# A minibinder against SKA complex subunit 1

The starting design is an 84-residue minibinder that lays its third and fourth helices against SKA complex subunit 1, an amniote protein shown here as what may be a single domain.

Target: MPFITSDEFNGIPAYMKSRLTYCQINDVIKEINKAVLSKYKILHQPKKSTMSSATRNLYHRFIDEETKDTKGHYFIVEADIKEFTALKIDKRFHVMLNILRHCRRLSEVRGGGLTRYVIT

Starting binder: NSSSSSSEEEEEELFEEMYALLQKNIEEFKKRAPNLSPEILEELLLSIILEYFDAEEDGDEKRMKEAEEKAKLLEYFLRKAESQ

Computed backbone of the complex, before any changes:
């Protein structure tokens, strides 16, 4: 996921940014990119490699979360952000995700009581 | 002006009360808004921004416009509270 440009950030009305800074939003992108990388490293490991019990549970969860709507795309869920980053999942974080969606850095796919953030 | 570590429940109750006023009686909200802390005002603003984006996803232009106006109002009071 590429960083937000200064022009994109300045194009967002001030009242929609809630005092978020350019650096704060791009730090979130950096952490999301780390989470995506961590998830897909686990998924792309051969099944025959030795995995810990925790890693194997993650692998099975990732497989179960895939849908026809996410096929061919990288995606994460909130649990992946909790697993692989130190980000706080609060209202401020959710505002930042919506700014990223508005800037077409990700999209939301909802199904089965789960929200999937598809990297675009 | 009491700063108390047990105030989390009081702030949550105040937030919920003020959020309801913002949605149902904006004139009463405006009367009380100057007395709100920047922290409460920011939480209200974050909630309204999330409502804006929910309305955007639903394609509900009326809810989007209403949320936008409330966000502008909250930003105004937040800037005033922080300039003191």
């Amino acid at each position: 996921m590429p960083f937000i440009t200064s022009d994109e950030f300045n194009g967002i009305p001030a009242y929609m940014k809630s005092r978020l800074t350019y650096c704060q939003i791009n730090d979130v992108i950096k952490e999301i990119n780390k989470a995506v990388l961590s998830k897909y490293k686990i998924l792309h490991q051969p099944k025959k490699s030795t995995m810990s019990s925790a890693t194997r549970n993650l692998y099975h969860r990732f497989i179960d979360e895939e849908t026809k709507d996410t096929k061919g795309h990288y995606f994460i869920v909130e649990a992946d952000i909790k697993e692989f980053t130190a980000l706080k999942i609060d209202k401020r974080f959710h505002v930042m995700l919506n700014i990223l969606r508005h800037c077409r850095r990700l999209s939301e796919v909802r199904g089965g009581g789960l929200t999937r953030y598809v990297i675009t | 002006n009491s700063s108390s570590s047990s105030s989390e429940e009081e702030e949550e109750e105040l937030f919920e009360e003020m959020y309801a006023l913002l949605q149902k009686n904006i004139e009463e909200f405006k009367k009380r808004a100057p007395n709100l802390s920047p922290e409460i005002l920011e939480e209200l603003l974050l909630s309204i921004i999330l409502e804006y984006f929910d309305a955007e996803e639903d394609g509900d232009e009326k809810r989007m416009k209403e949320a936008e106006e409330k966000a502008k109002l909250l930003e105004y009071f937040l800037r005033k509270a922080e300039s003191q």

On binder helix 3, Leu46, Ile49 and Leu50 converge on the target's Val95, while Glu42, Glu43 and Glu56 form salt bridges with the target's Arg92, Lys91 and Arg101, respectively. Binder helix 4 rests mainly on the target's Tyr15 and reaches as far as its Arg19.

Every structure and binding effect described here is computed, not measured. Each mutant is built on and compared with the template, meaning the best design so far.

## 1. Glu42→Phe

Under Glu42→Phe, the predicted affinity of the binder drops sharply. The glutamate, on helix 3, forms a salt bridge with the target's Arg92, whereas phenylalanine rests against the target's Arg19. Binder Leu45 and Ile49 also leave the target's Ser18. The ring's new contact seems a poor exchange for the charge pair and the neighbouring packing.

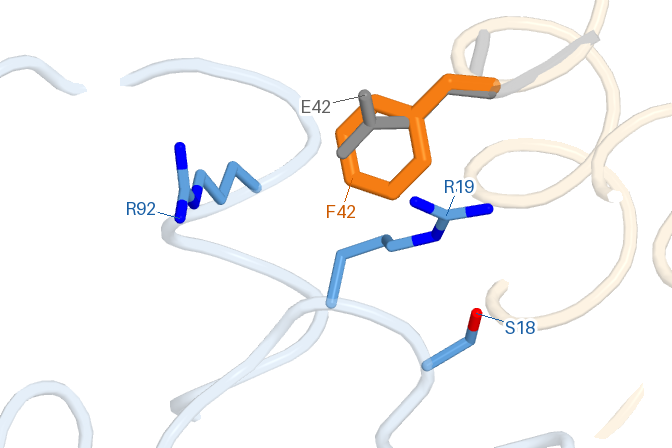
Glu42→Phe with target Ser18, Arg19 and Arg92, showing the old side chain in gray, the new one in orange and target residues in blue. The close-ups each come from a single predicted structure, whose polar contacts are dashed; the text follows the consensus of the predictions, so the two can differ.

## 2. Glu42→Arg

In the prediction, Glu42→Arg appears to compromise binding. The bridge to target Arg92 disappears again, and the new arginine finds no lasting partner. A salt bridge gained between binder Glu75 and target Arg19 does not make up the difference. Both replacements suggest that this basic part of the target prefers an acid at binder position 42.

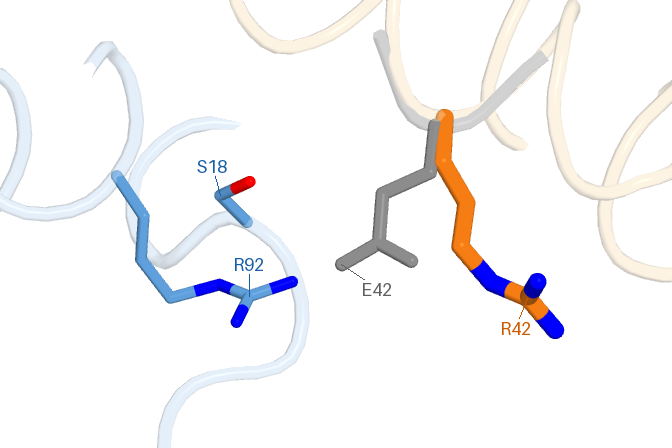
Glu42→Arg with target Ser18 and Arg92.

## 3. Leu46→Tyr

What Leu46→Tyr does in the model is reduce binding. Tyrosine touches the same target residues as leucine: Lys91, Arg92 and Val95. Around it, however, binder Glu42 loses its bridge to Arg92, and Leu45 and Ile49 part from the target's Ser18. The larger side chain probably fits only by shifting its neighbours on helix 3.

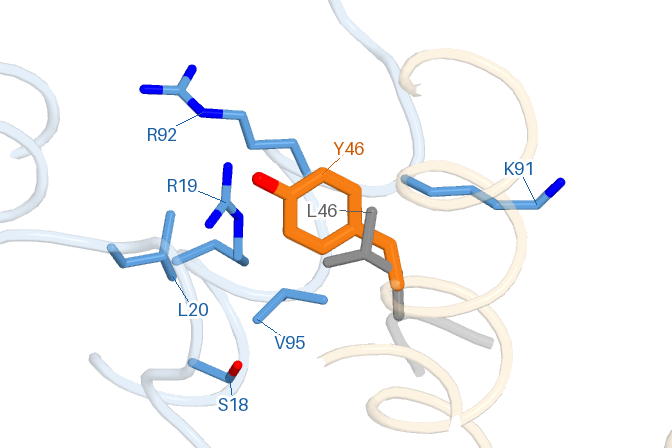
Leu46→Tyr with target Ser18, Arg19, Leu20, Lys91, Arg92 and Val95.

## 4. Glu57→Arg

The Glu57→Arg mutant is predicted to bind more strongly. The original glutamate on helix 3 sits close to the target's Glu108, placing two negative charges together. Arginine forms a salt bridge there, hydrogen-bonds to target Asn98 and lies against target Arg101. It also comes near the positive charges of both Arg101 and the target's Arg110, but turning a repulsion into an attraction evidently outweighs that cost. This mutant becomes the template.

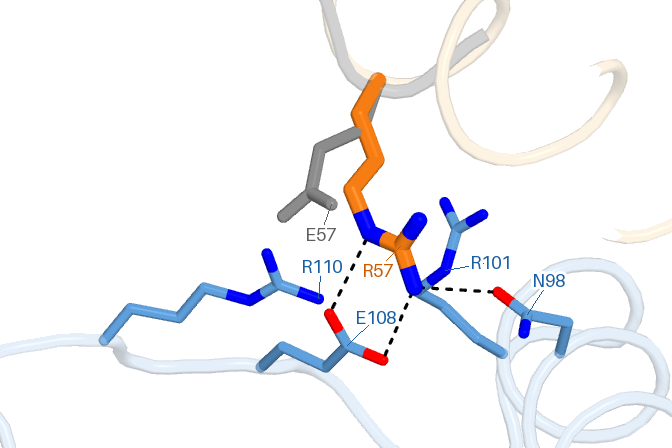
Glu57→Arg with target Asn98, Arg101, Glu108 and Arg110.

## 5. Leu46→Phe

Under Leu46→Phe, the computed affinity hardly moves. In this template leucine contacts the target's Lys91 and Arg92, and phenylalanine adds Arg19 and Val95. Meanwhile, binder Leu45 and Ile49 lose target Ser18, and binder Phe53 loses a backbone hydrogen bond with target Arg101. Gains and losses may roughly cancel, and the template keeps leucine.

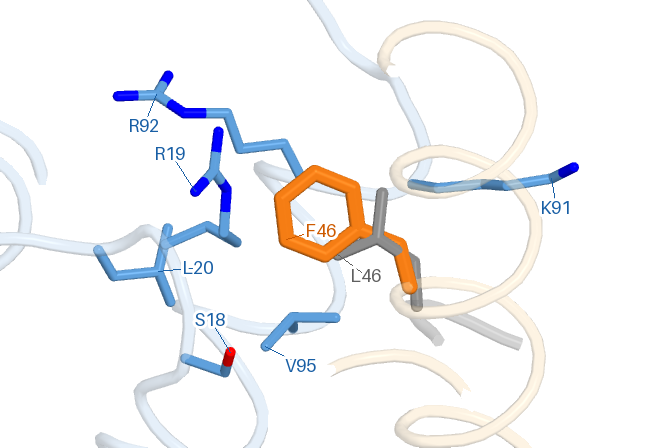
Leu46→Phe with target Ser18, Arg19, Leu20, Lys91, Arg92 and Val95.

## 6. Tyr52→Phe

According to the model, Tyr52→Phe appears to be neutral. Either ring on helix 3 sits against the target's Met16, and the other contacts are unchanged. Methionine packs well with aromatic rings, so the tyrosine hydroxyl seems to contribute little. Tyrosine stays.

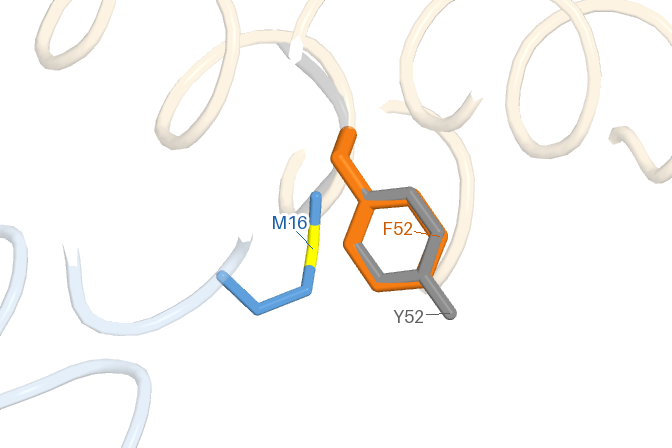
Tyr52→Phe with target Met16.

## 7. Phe53→Tyr

What Phe53→Tyr does is leave predicted binding much as it was. Phenylalanine, also on helix 3, touches the target's Asn98, Ile99 and His102 and makes a backbone hydrogen bond with Arg101. Tyrosine retains all of this except the Ile99 contact. Its hydroxyl gains no new bond, and the mutation is not kept.

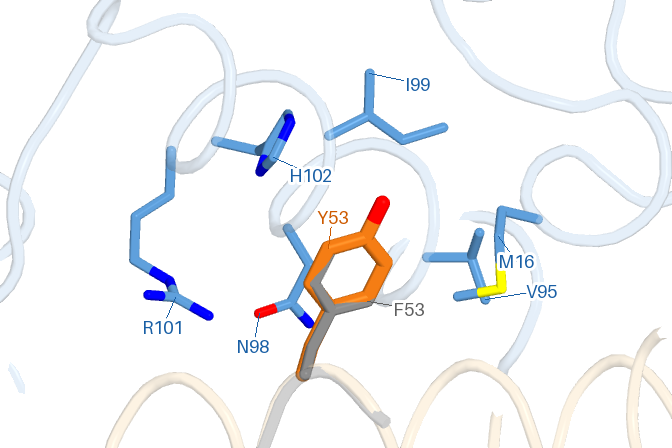
Phe53→Tyr with target Met16, Val95, Asn98, Ile99, Arg101 and His102.

## 8. Ser47→Trp

The Ser47→Trp mutant is expected to bind much less strongly. Serine hydrogen-bonds to the target's Lys91, while tryptophan merely leans on it. Binder Glu43 loses its salt bridge to the same lysine, and farther along helix 3, Phe53 slips off target Ile99 and His102. The bulky ring likely deprives the lysine of polar partners and disturbs how the helix sits.

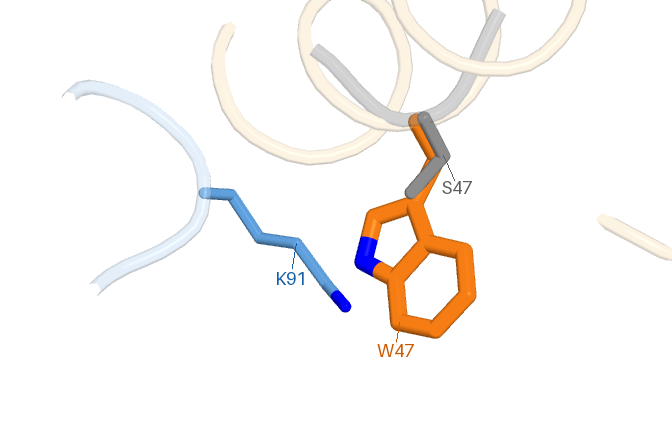
Ser47→Trp with target Lys91.

## 9. Leu78→Trp

Under Leu78→Trp, the modelled affinity stays about level. Leucine on helix 4 touches the target's Arg19, and tryptophan extends that contact to Ser18. Binder Glu75 gains a salt bridge with Arg19, but binder Arg79 brings a like charge close to it. This target loop seems to have room for a large ring without rewarding it, so leucine remains.

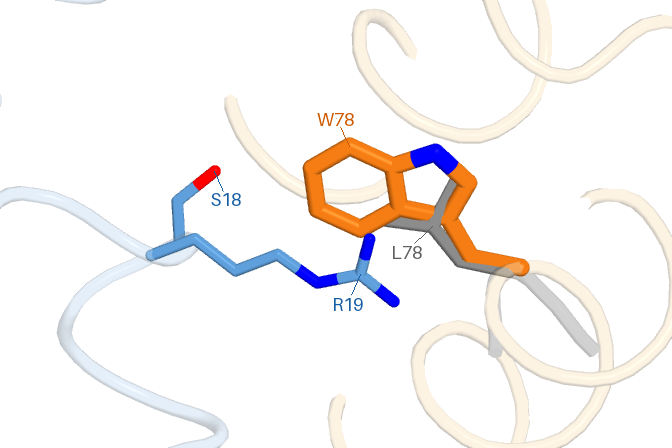
Leu78→Trp with target Ser18 and Arg19.

## 10. Leu50→Ile

In the calculation, Leu50→Ile appears to weaken binding. Leucine reaches from helix 3 to the target's Lys91, His94 and Val95. Isoleucine no longer touches His94, and binder Arg57 loses its hydrogen bond to target Asn98. The two side chains are equal in size and similarly hydrophobic, which points to shape: isoleucine branches nearer the backbone and probably fills this space less well.

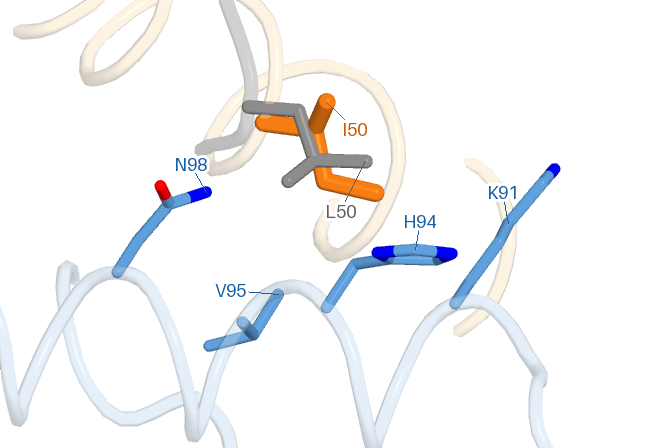
Leu50→Ile with target Lys91, His94, Val95 and Asn98.

## 11. Glu75→Lys

What Glu75→Lys does is leave computed binding essentially unchanged. Glutamate on helix 4 lies against the target's Tyr15. Lysine does too, and also touches target Ala14 and hydrogen-bonds to the backbone of target Ser18. Neither these additions nor the reversed charge brings a clear benefit, and the mutation is not carried forward.

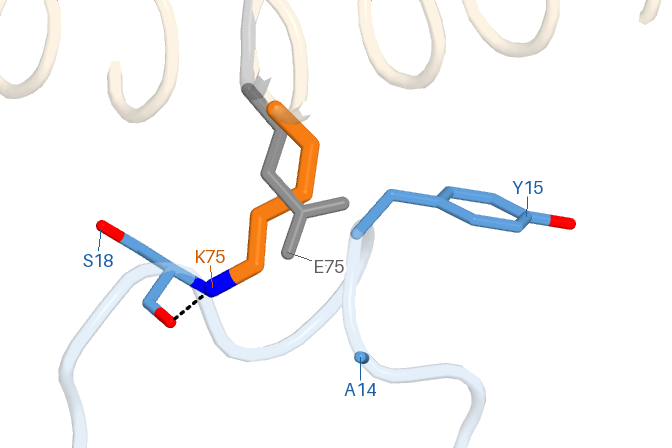
Glu75→Lys with target Ala14, Tyr15 and Ser18.

## 12. Arg57→Lys

The Arg57→Lys mutant is predicted to bind about as strongly as the template. Lysine preserves the salt bridge to the target's Glu108 and the hydrogen bond to its Asn98, and is no longer close to its Arg110. Binder Phe53 gives up its links to target Arg101 and His102. A long, positively charged side chain seems to be the main requirement at position 57, and arginine is retained.

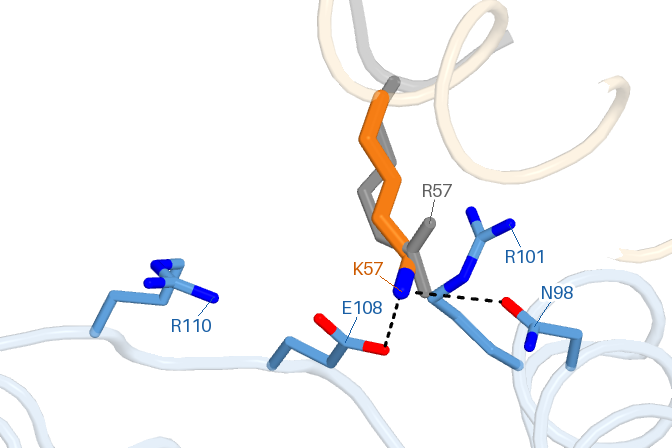
Arg57→Lys with target Asn98, Arg101, Glu108 and Arg110.

## 13. Glu75→Gln

Under Glu75→Gln, the predicted affinity shows no real shift. Glutamine rests on the target's Tyr15 as glutamate does, and elsewhere binder Phe53 loses touch with target His102. With acidic, basic and neutral residues performing alike, position 75 probably contributes through side-chain packing more than through charge. Glutamate stays.

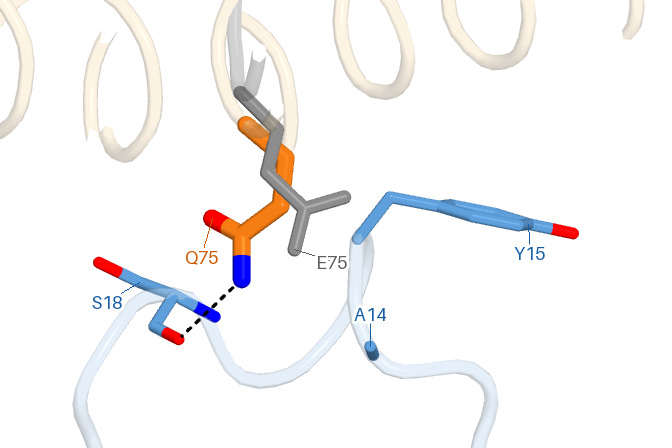
Glu75→Gln with target Ala14, Tyr15 and Ser18.

## 14. Phe53→Asp

In the model, Phe53→Asp appears to boost binding. Aspartate gives up the ring's contacts with target Ile99 and His102 and the backbone bond with Arg101, but stays against Asn98 and now hydrogen-bonds to it. Elsewhere, binder Glu42 gains contact with target Arg19, and binder Ile49 leaves target Ser18.

A short polar side chain may suit the asparagine better than either aromatic ring. Its negative charge may also ease the crowding of positive charges around binder Arg57 and target Arg101, although it forms no salt bridge with the target. This mutant becomes the template, carrying Arg57 with it.

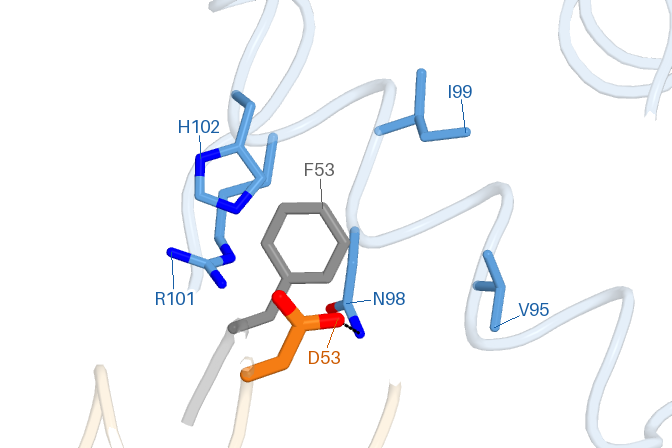
Phe53→Asp with target Val95, Asn98, Ile99, Arg101 and His102.

## 15. Leu46→Phe

What Leu46→Phe does on this template is greatly reduce predicted binding. Leucine now contacts the target's Ser18, Lys91, Arg92 and Val95, and phenylalanine touches the same set. Binder Glu42, however, trades its salt bridge with Arg92 for a hydrogen bond to Ser18. The same mutation is neutral in mutant 5, before Asp53 is introduced, so the helix may now sit with less room for a ring. Tolerance on one template need not transfer to another.

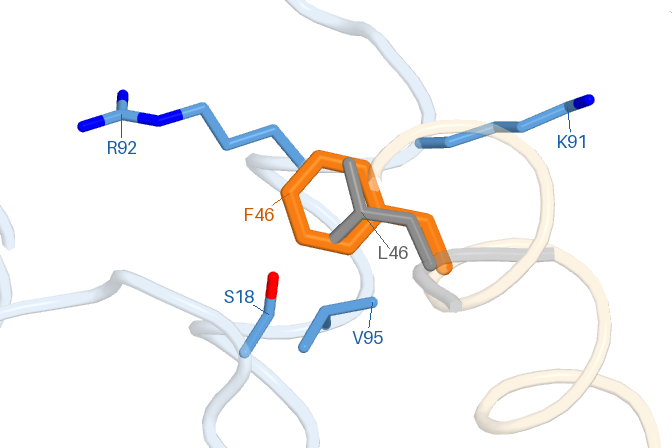
Leu46→Phe with target Ser18, Lys91, Arg92 and Val95.

## 16. Leu46→Tyr

The Leu46→Tyr mutant is expected to bind far more weakly than the template. Tyrosine keeps leucine's target partners, but the bridge from binder Glu42 to target Arg92 breaks, and binder Tyr52 comes off target Met16. That bridge is lost in every unfavourable mutant at position 46, suggesting that a ring is costly when it displaces this charge pair.

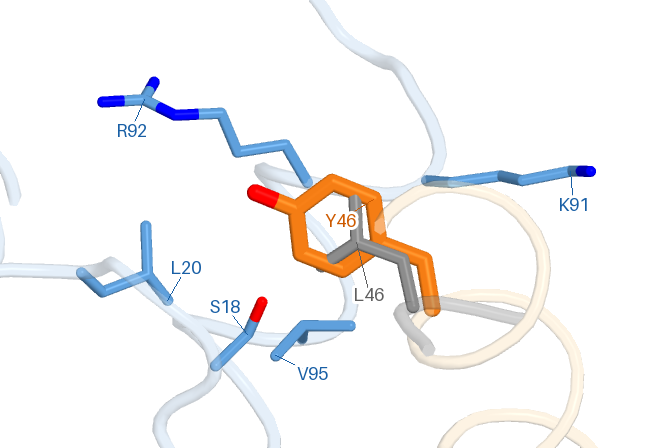
Leu46→Tyr with target Ser18, Leu20, Lys91, Arg92 and Val95.

## 17. Glu68→Arg

Under Glu68→Arg, the computed affinity falls steeply. Glutamate on helix 4 both touches the target's Tyr15 and hydrogen-bonds to it, while arginine keeps only the packing. Binder Lys72 and Glu75 lose Tyr15, which now meets Ile49 and Tyr52 on helix 3. The glutamate's hydrogen bond probably holds this tyrosine against helix 4, and the template keeps it.

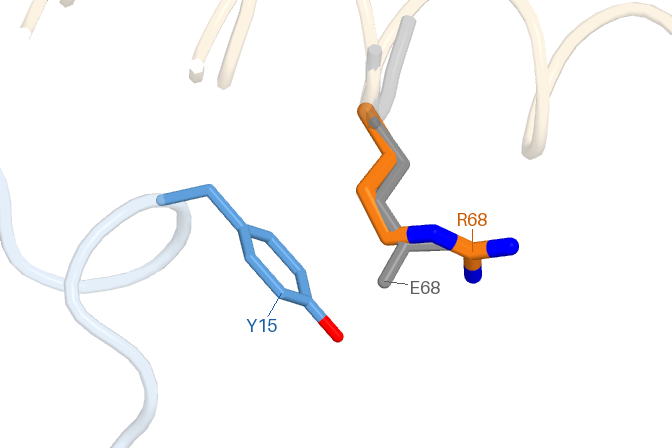
Glu68→Arg with target Tyr15.

## The final design

The best design overall is mutant 14, which carries Phe53→Asp/Glu57→Arg. It is predicted to bind far better than the starting design, and its interface is modelled with confidence.

Final binder: NSSSSSSEEEEEELFEEMYALLQKNIEEFKKRAPNLSPEILEELLLSIILEYDDAERDGDEKRMKEAEEKAKLLEYFLRKAESQ

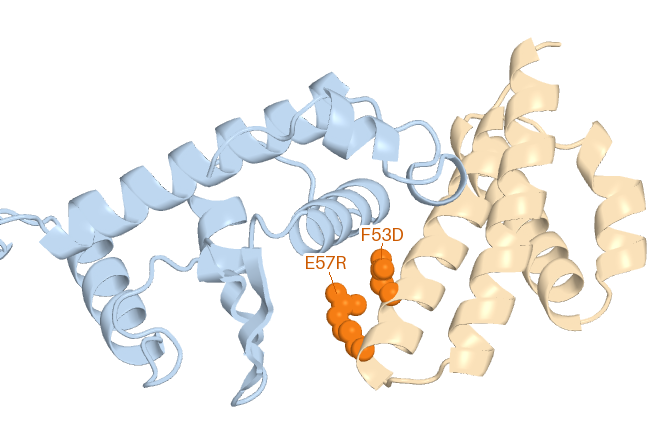
The whole final complex, with the target in pale blue, the binder in pale orange and the side chains that differ from the start as orange spheres.

## What this target wants from a binder

The predictions favor an aliphatic core on binder helix 3, with Leu46, Ile49 and Leu50 around the target's Val95. Leucine is the safest choice tested at both 46 and 50. Aromatic rings at 46 are neutral at best, and isoleucine at 50 is a poorer fit.

Around this core, they favor polar side chains matched to their target partners: glutamate at binder position 42 for Arg92, serine at 47 for Lys91, aspartate at 53 for Asn98, and arginine or lysine at 57 for Glu108. On helix 4, Glu68 is favored as the hydrogen-bonding partner of the target's Tyr15.

Binder positions 52, 75 and 78 accept the replacements tried without a predicted gain. The changes to avoid are removing the acid at 42 or 68, placing an acid at 57, and forcing a bulky ring into 46 or 47, where it can break a neighbour's salt bridge.